# Side-chain replacements in a minibinder for UPF0122 protein GXX47_01310

The target was UPF0122 protein GXX47_01310 from Bacillota, or possibly one domain of it.

Target sequence: MIDQTVHMGLLFDFYGQLLTEKQRLFFSLYHQDDLSLGEIAEQYGVTRQAVYDIIQRSQKTLINFEEKLGLIKRHIRQREQLERLQKKLKELADELAQTAASMPWQKQLAEAQALLAELIEEF

Starting binder sequence: MTLDEIIELMRRSPEFARFFYDLLREVEERVRELDEDGDGEDAEDYREELRILRALLERYAEAAAQ

Structure prediction before any mutation:
């Protein structure tokens, strides 16, 4: 199960550009920088209730985007598929290494594994 | 995700684009309700959301016309 803080980070990464500038600012201060509602309110000259309302609105907006669009769910599923492919390539490489030490394809397989590892890291 | 990436997804999926038009209508109605109730200050954040959605959809409509 994904931690609550990580989920809010993913929502912001995917949909944050659709929030207003104030929503992005208060959301990031609260969820990423761990400022309290009171600290944000004091810093920006607004009430704690106003800060809470903006953050709550932002959270609901981001959740609604994912509920309707499913981009994070698709991203997670695609990453899992890449990781499964990586596991299968490793199993194949291990099996073939046991049968022949000088097969010409071993270098190409290692290169494919390196490219896939790079893709997963960037993903 | 960039706004250009969002516009590209809207171009490839009418379902994705329809979601943003539905959202625009929802925010427009919310602003109208707050203005009628005399809560104009409370509507300011929604008006900013409305500006963003209108700009997004305007860019989408321009891209679709070409």
């Amino acid at each position: 199960m994904i931690d609550q803080t990580v989920h809010m980070g993913l929502l912001f990464d995917f949909y944050g550009q659709l929030l207003t500038e104030k929503q992005r600012l208060f959301f990031s201060l609260y969820h990423q920088d761990d400022l309290s509602l009171g600290e944000i309110a004091e810093q920006y000259g607004v009430t704690r209730q106003a800060v809470y309302d903006i953050i709550q609105r932002s959270q609901k907006t981001l959740i609604n985007f994912e509920e309707k669009l499913g981009l994070i769910k698709r991203h997670i599923r695609q990453r899992e598929q890449l990781e499964r492919l990586q596991k299968k390539l490793k199993e194949l490489a291990d099996e073939l290494a046991q049968t022949a030490a000088s097969m010409p394809w071993q270098k190409q397989l290692a290169e494919a594994q390196a490219l896939l590892a790079e893709l997963i890291e960037e993903f | 995700m960039t706004l250009d990436e969002i516009i590209e997804l809207m171009r490839r999926s009418p379902e994705f684009a329809r979601f943003f038009y539905d959202l625009l209508r929802e925010v427009e109605e919310r602003v109208r309700e707050l203005d009628e109730d005399g809560d104009g200050e409370d509507a300011e954040d929604y008006r900013e959301e409305l500006r963003i959605l209108r700009a997004l959809l305007e860019r989408y409509a321009e891209a679709a016309a070409q």

Every structure described here, and every gain, loss or lack of change in binding, is a computational estimate rather than a measurement.

## 1. Leucine 56 to isoleucine

The first mutant changed leucine 56, in the binder's third helix, to isoleucine. The leucine only grazed the target's Leu18. This replacement was predicted to impair binding, and the starting sequence remained the working design. The mutant could not be placed reliably on the target. Isoleucine branches closer to the backbone than leucine does, and may have suited the helix or its packing less well.

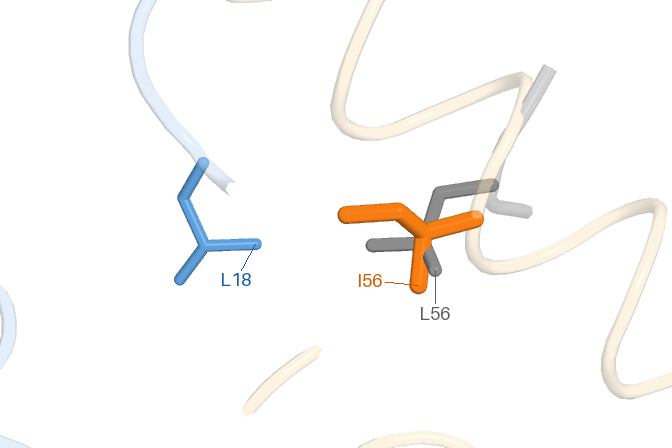
Leucine 56 to isoleucine beside target Leu18, with the old side chain in gray, the new one in orange and the target in blue. Throughout, dashed lines are the polar contacts of just the one model drawn; a bond that most other predictions lack is treated as absent in the text.

## 2. Aspartate 45 to serine

Aspartate 45, also in the third helix, formed a salt bridge with the target's Lys22 and was changed to serine. Binding was predicted to suffer, so the aspartate stayed. No dependable arrangement of the complex emerged. Serine is short and uncharged, and losing the attraction to the lysine was a plausible cause.

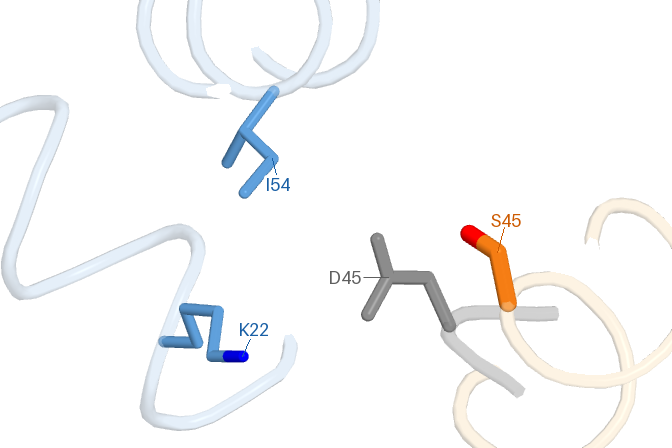
Aspartate 45 to serine, shown with target Lys22 and Ile54.

## 3. Leucine 9 to glutamate

In the binder's first helix, leucine 9 lay against the target's Leu71. Its replacement by glutamate was predicted to improve binding, and the mutant became the working design.

Glu9 still touched Leu71 and added a salt bridge with the target's Arg74. Elsewhere, the binder's Met10 met target Leu69, and its Ser13 hydrogen-bonded to the backbone of target Lys68. Less favorably, the binder's Arg12 approached the like-charged Arg74, and its Phe20 left target Leu18. Glutamate probably suited this site because its methylene groups could cover a leucine while its carboxylate reached a positive charge.

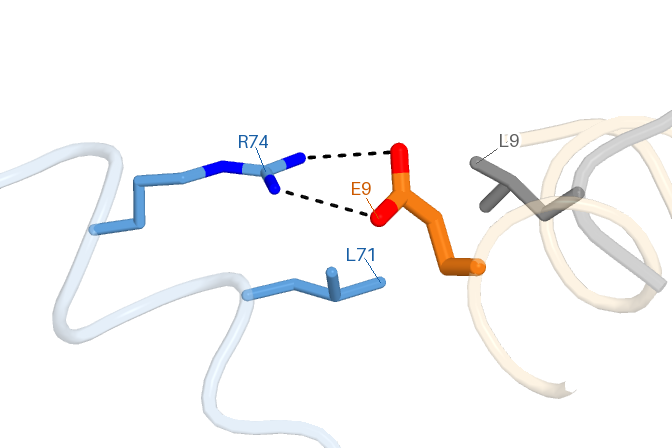
Leucine 9 to glutamate, shown with target Leu71 and Arg74.

## 4. Glutamate 49 to leucine

Glutamate 49, in the binder's third helix, was paired with the target's Arg57 through a salt bridge. Changing it to leucine was predicted to impair binding severely, and the replacement was dropped. The modelled complex had no trustworthy geometry. Leucine offers neither charge nor hydrogen bonds, so it likely left the arginine without a needed partner.

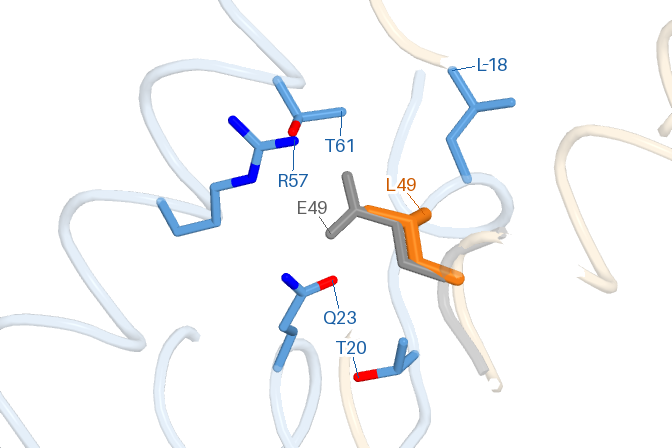
Glutamate 49 to leucine, with the mutant laid onto the earlier design's pose near target Leu18, Thr20, Gln23, Arg57 and Thr61.

## 5. Methionine 1 to tryptophan

At the binder's N-terminus, methionine 1 rested on the target's Phe14 and Leu71 and made a backbone-to-backbone hydrogen bond with its Asp13. The change to tryptophan was predicted to impair binding, and methionine was retained.

Trp1 kept all these contacts. The binder's Phe16, Phe19 and Phe20 gained contact with target Leu71, Leu69 and Leu18, respectively, while its Met10, Arg12 and Ser13 lost the neighbors acquired with Glu9. These shifts did not clearly explain the result, although a rigid indole may have fitted less comfortably than a flexible methionine.

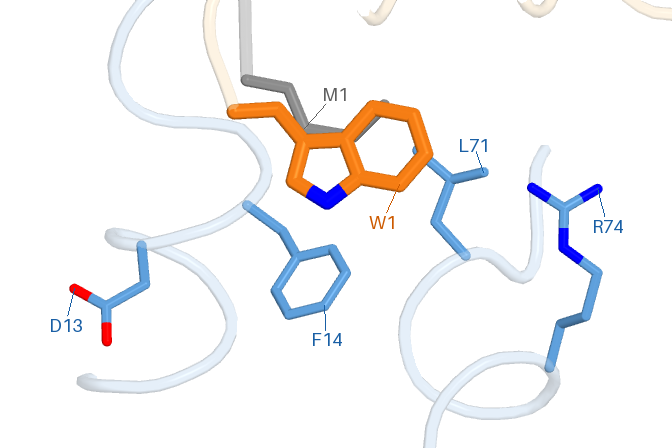
Methionine 1 to tryptophan, shown with target Asp13, Phe14, Leu71 and Arg74.

## 6. Leucine 23 to histidine

Leucine 23, in the binder's second helix, sat against the target's Phe65 and was changed to histidine. The prediction was for improved binding, and His23 joined Glu9 in the working design.

The histidine also lay against Phe65. The binder's Phe16 exchanged Phe65 for target Leu71, its Phe19 reached target Leu69, and its Phe20 regained target Leu18. Its Met10 and Ser13 lost their contacts with target Leu69 and Lys68. Much the same rearrangement had accompanied Trp1, so it could hardly account for the gain alone. The flat, polar imidazole may simply have been a better neighbor for the aromatic ring.

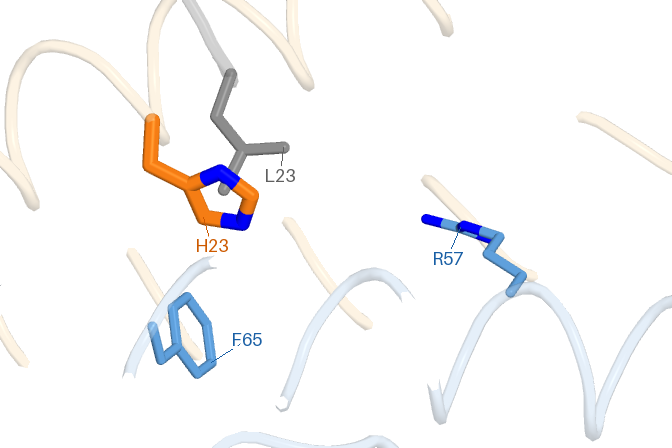
Leucine 23 to histidine, shown with target Arg57 and Phe65.

## 7. Leucine 56 to glycine

The binder's leucine 56, still only brushing the target's Leu18, was next changed to glycine. A large impairment of binding was predicted, and the working design kept its leucine.

Gly56 made no lasting contact with the target. The binder's Leu3 lost target Gln17, and its Phe19 and Phe20 lost target Leu69, although Phe20 gained target Phe65. Both glycine and isoleucine favor helices less than leucine does, and neither reproduces its shape. Leu56 therefore probably supported the binder's structure more than its faint target contact suggested.

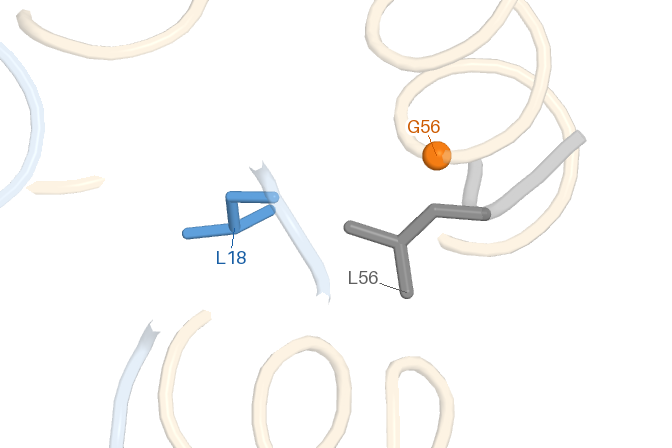
Leucine 56 to glycine, shown with target Leu18.

## 8. Isoleucine 52 to valine

Isoleucine 52, in the binder's third helix, nestled against the target's Leu18 and Thr20. Shortening it to valine was predicted to improve binding, and the replacement was carried forward with Glu9 and His23.

Val52 kept both neighbors. The binder's Glu49 now touched target Thr20 and hydrogen-bonded to target Gln23, and its Phe20 gained target Phe65, while its Tyr46 lost a hydrogen bond to target Arg57. Removing one methylene group may have let the helix settle into a position that served Glu49 better.

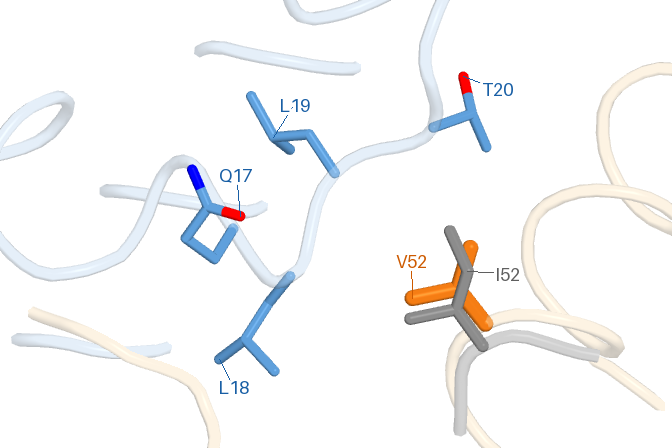
Isoleucine 52 to valine, shown with target Gln17, Leu18, Leu19 and Thr20.

## 9. Isoleucine 6 to histidine

From the binder's first helix, isoleucine 6 contacted the target's Leu18. Histidine in its place was predicted to leave binding essentially unchanged and was not adopted. His6 touched target Tyr15 as well as Leu18 and hydrogen-bonded to the backbone of target Phe14. The cost of partly burying a polar ring may have offset the added interactions.

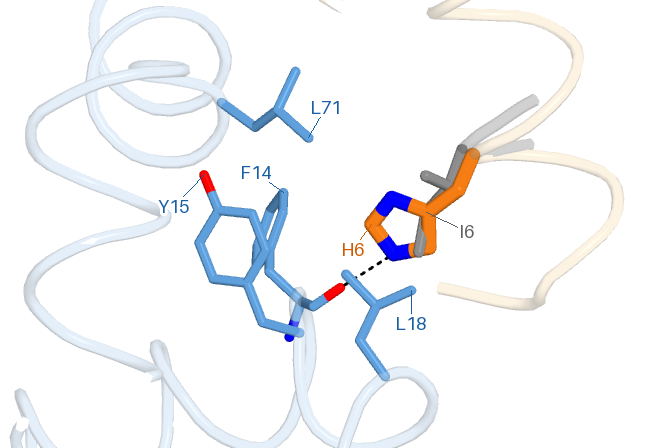
Isoleucine 6 to histidine, shown with target Phe14, Tyr15, Leu18 and Leu71.

## 10. Threonine 2 to serine

Threonine 2, in the binder's N-terminal loop, had no persistent contact with the target and was changed to serine. No appreciable effect on binding was predicted, and threonine stayed. Serine likewise remained clear of the target, so the missing methyl group probably mattered little.

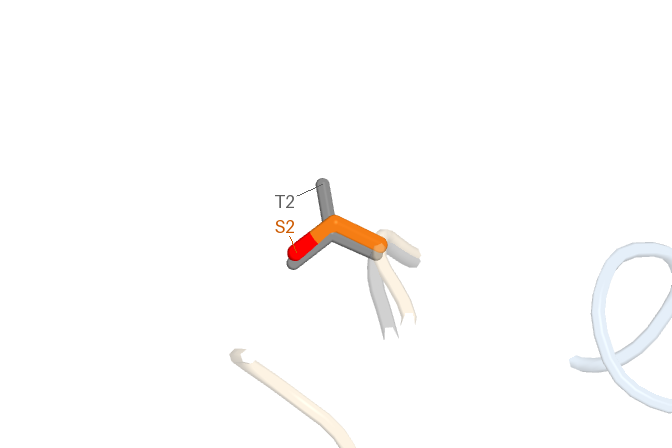
Threonine 2 to serine, with no target residue close enough to be drawn.

## 11. Aspartate 22 to glutamate

The binder's aspartate 22, in the second helix and without a steady target partner, was lengthened to glutamate. Predicted binding stayed about the same, and the working design was left as it was. Glutamate found no partner either, and preserving the charge presumably gave the target little to distinguish.

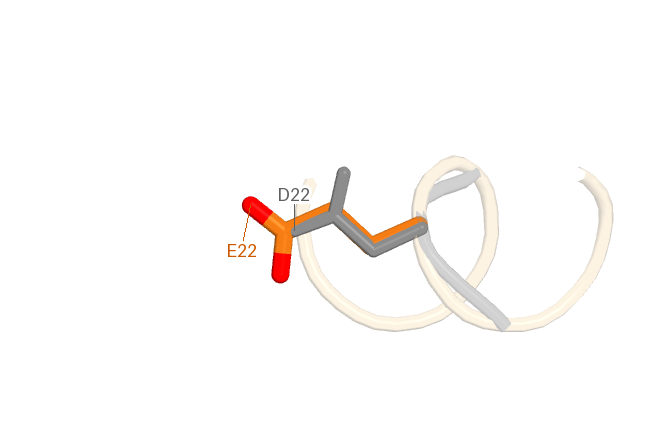
Aspartate 22 to glutamate, with no target residue near enough to appear.

## 12. Tyrosine 46 to proline

Tyrosine 46, in the binder's third helix, leaned on the target's Arg57. Its replacement by proline was predicted to impair binding and was set aside.

Pro46 had no stable contact with the target. The binder's Asp45 lost its salt bridge with target Lys22, and its Arg30 came close to the like-charged Arg57. Losing the ring against the arginine probably contributed, and proline, which lacks a backbone amide hydrogen, may also have distorted the helix.

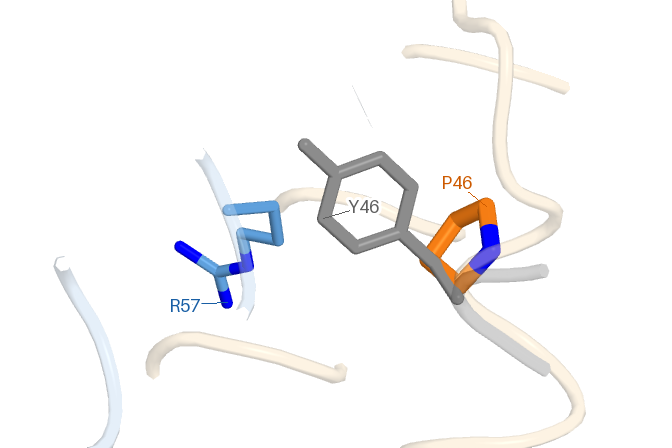
Tyrosine 46 to proline, shown with target Arg57.

## 13. Glutamate 49 to arginine

By this stage the binder's glutamate 49 touched the target's Thr20, lay against and hydrogen-bonded to its Gln23, and formed a salt bridge with its Arg57. The change to arginine was predicted to impair binding greatly, and glutamate was kept.

Arg49 retained only the contact with Thr20. The binder's Asp45, Val52 and Phe20 also lost their contacts with target Lys22, Thr20 and Phe65, respectively. Since both a neutral and a positive replacement fared so poorly, the carboxylate facing Arg57 appeared to anchor this part of the interface.

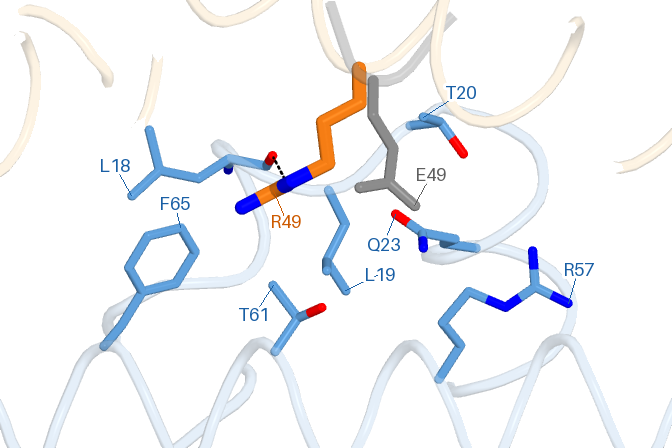
Glutamate 49 to arginine, shown with target residues including Thr20, Gln23 and Arg57.

## 14. Phenylalanine 20 to leucine

Phenylalanine 20, in the binder's second helix, spanned the target's Leu18, Phe65 and Leu69 and was changed to leucine. The mutant was predicted to bind less well and was not carried forward. Leu20 reached only Phe65, and the binder's Phe16 lost target Leu71. Although still hydrophobic, leucine was probably too small to cover this broad nonpolar patch.

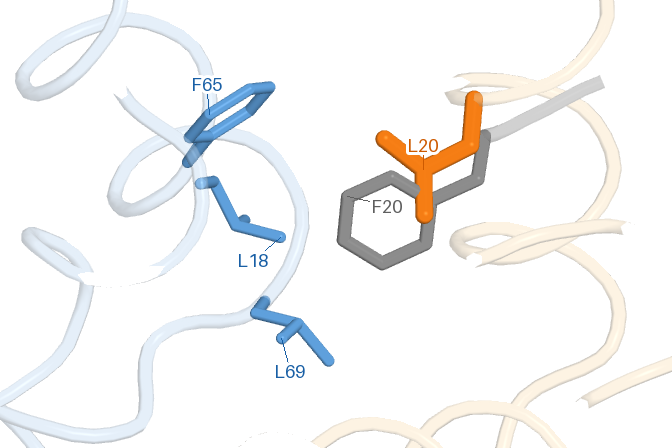
Phenylalanine 20 to leucine, shown with target Leu18, Phe65 and Leu69.

## 15. Arginine 30 to aspartate

Arginine 30, further along the binder's second helix, made no regular contact with the target. Reversing its charge with aspartate had a neutral predicted effect on binding, so arginine remained. Asp30 did form a salt bridge with the target's Arg57. That residue already had the binder's Glu49 as a partner, which may explain why another acid added so little.

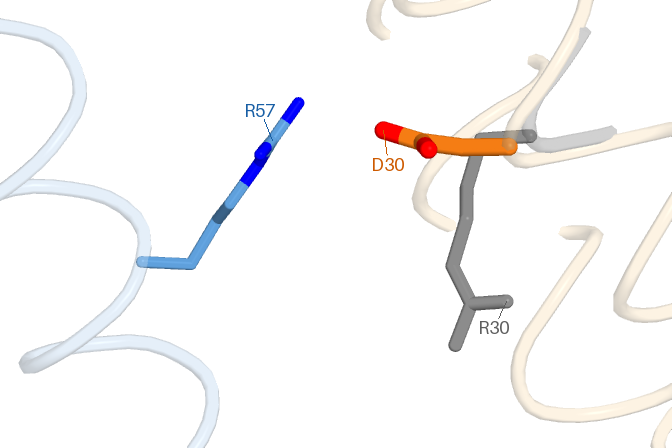
Arginine 30 to aspartate, shown with target Arg57.

## 16. Aspartate 42 to lysine

The binder's aspartate 42, early in the third helix, had no consistent target contact and was changed to lysine. This was predicted neither to improve nor to impair binding noticeably, and the replacement was not kept. Lys42 just reached the target's Asp53, probably too loosely for the opposite charges to matter.

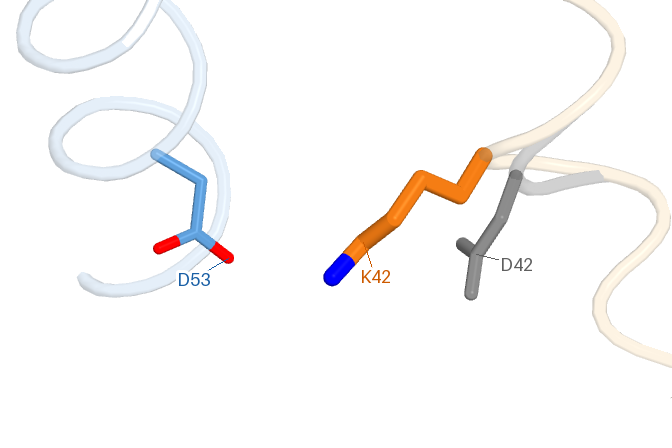
Aspartate 42 to lysine, shown with target Asp53.

## 17. Aspartate 35 to glutamate

Aspartate 35, in the binder's second helix, did not steadily engage the target. With glutamate there, predicted binding was much as before, and the working design stood. The longer side chain made no lasting contact either, consistent with a position outside the interface.

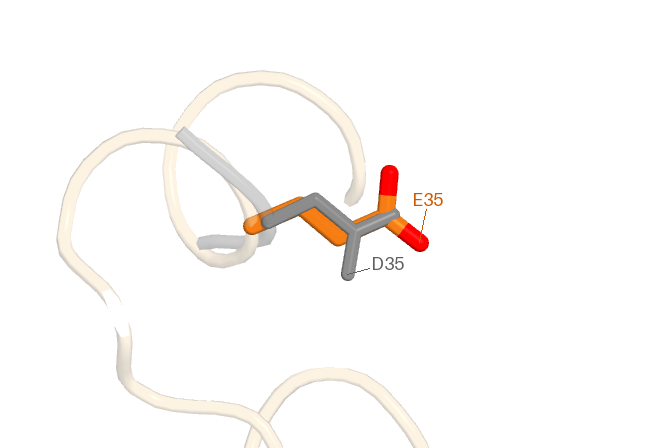
Aspartate 35 to glutamate, with no target residue within drawing range.

## 18. Tyrosine 46 to asparagine

The binder's tyrosine 46, lying against the target's Arg57, was changed to asparagine. The replacement was predicted to impair binding, and tyrosine was retained. Asn46 hydrogen-bonded to Arg57 but no longer offered it a broad surface. Together with the proline mutant, this suggested that the aromatic ring itself was valuable, perhaps through a cation–π interaction.

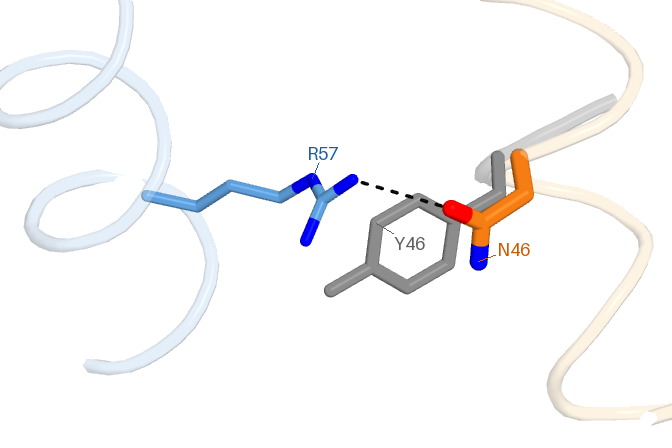
Tyrosine 46 to asparagine, shown with target Arg57.

## The resulting design and the target's preferences

The best design combined leucine 9 to glutamate, leucine 23 to histidine and isoleucine 52 to valine. It was predicted to bind far better than the starting sequence, and its interface was modelled with confidence.

Final binder sequence: MTLDEIIEEMRRSPEFARFFYDHLREVEERVRELDEDGDGEDAEDYREELRVLRALLERYAEAAAQ

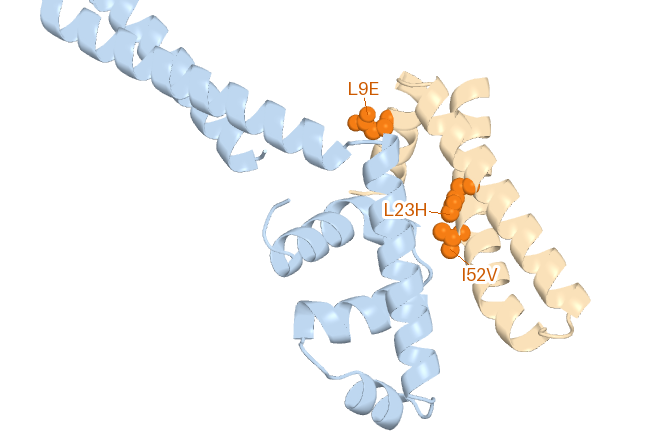
The whole final complex, with the target in pale blue, the binder in pale orange and the side chains that differ from the start as orange spheres.

The predictions favored broad coverage of the target's nonpolar surface at Phe14, Leu18, Phe65, Leu69 and Leu71. The binder's Phe16, Phe19 and Phe20 supplied much of it, although only Phe20 was varied. On the binder, methionine was preferred to tryptophan at position 1, histidine to leucine at 23, and valine to isoleucine at 52. Position 6 accepted isoleucine or histidine, while position 56 favored leucine despite its small contact.

Around that surface, the predictions favored acidic binder residues facing the target's basic ones: Glu9 at Arg74, Asp45 at Lys22 and, above all, Glu49 at Arg57, with the binder's aromatic Tyr46 alongside. They argued against removing the acids at 45 and 49, giving up the rings at 20 and 46, or placing glycine or proline at the tested sites in the third helix. The replacements at binder positions 2, 22, 30, 35 and 42 made little predicted difference, even when one added a salt bridge.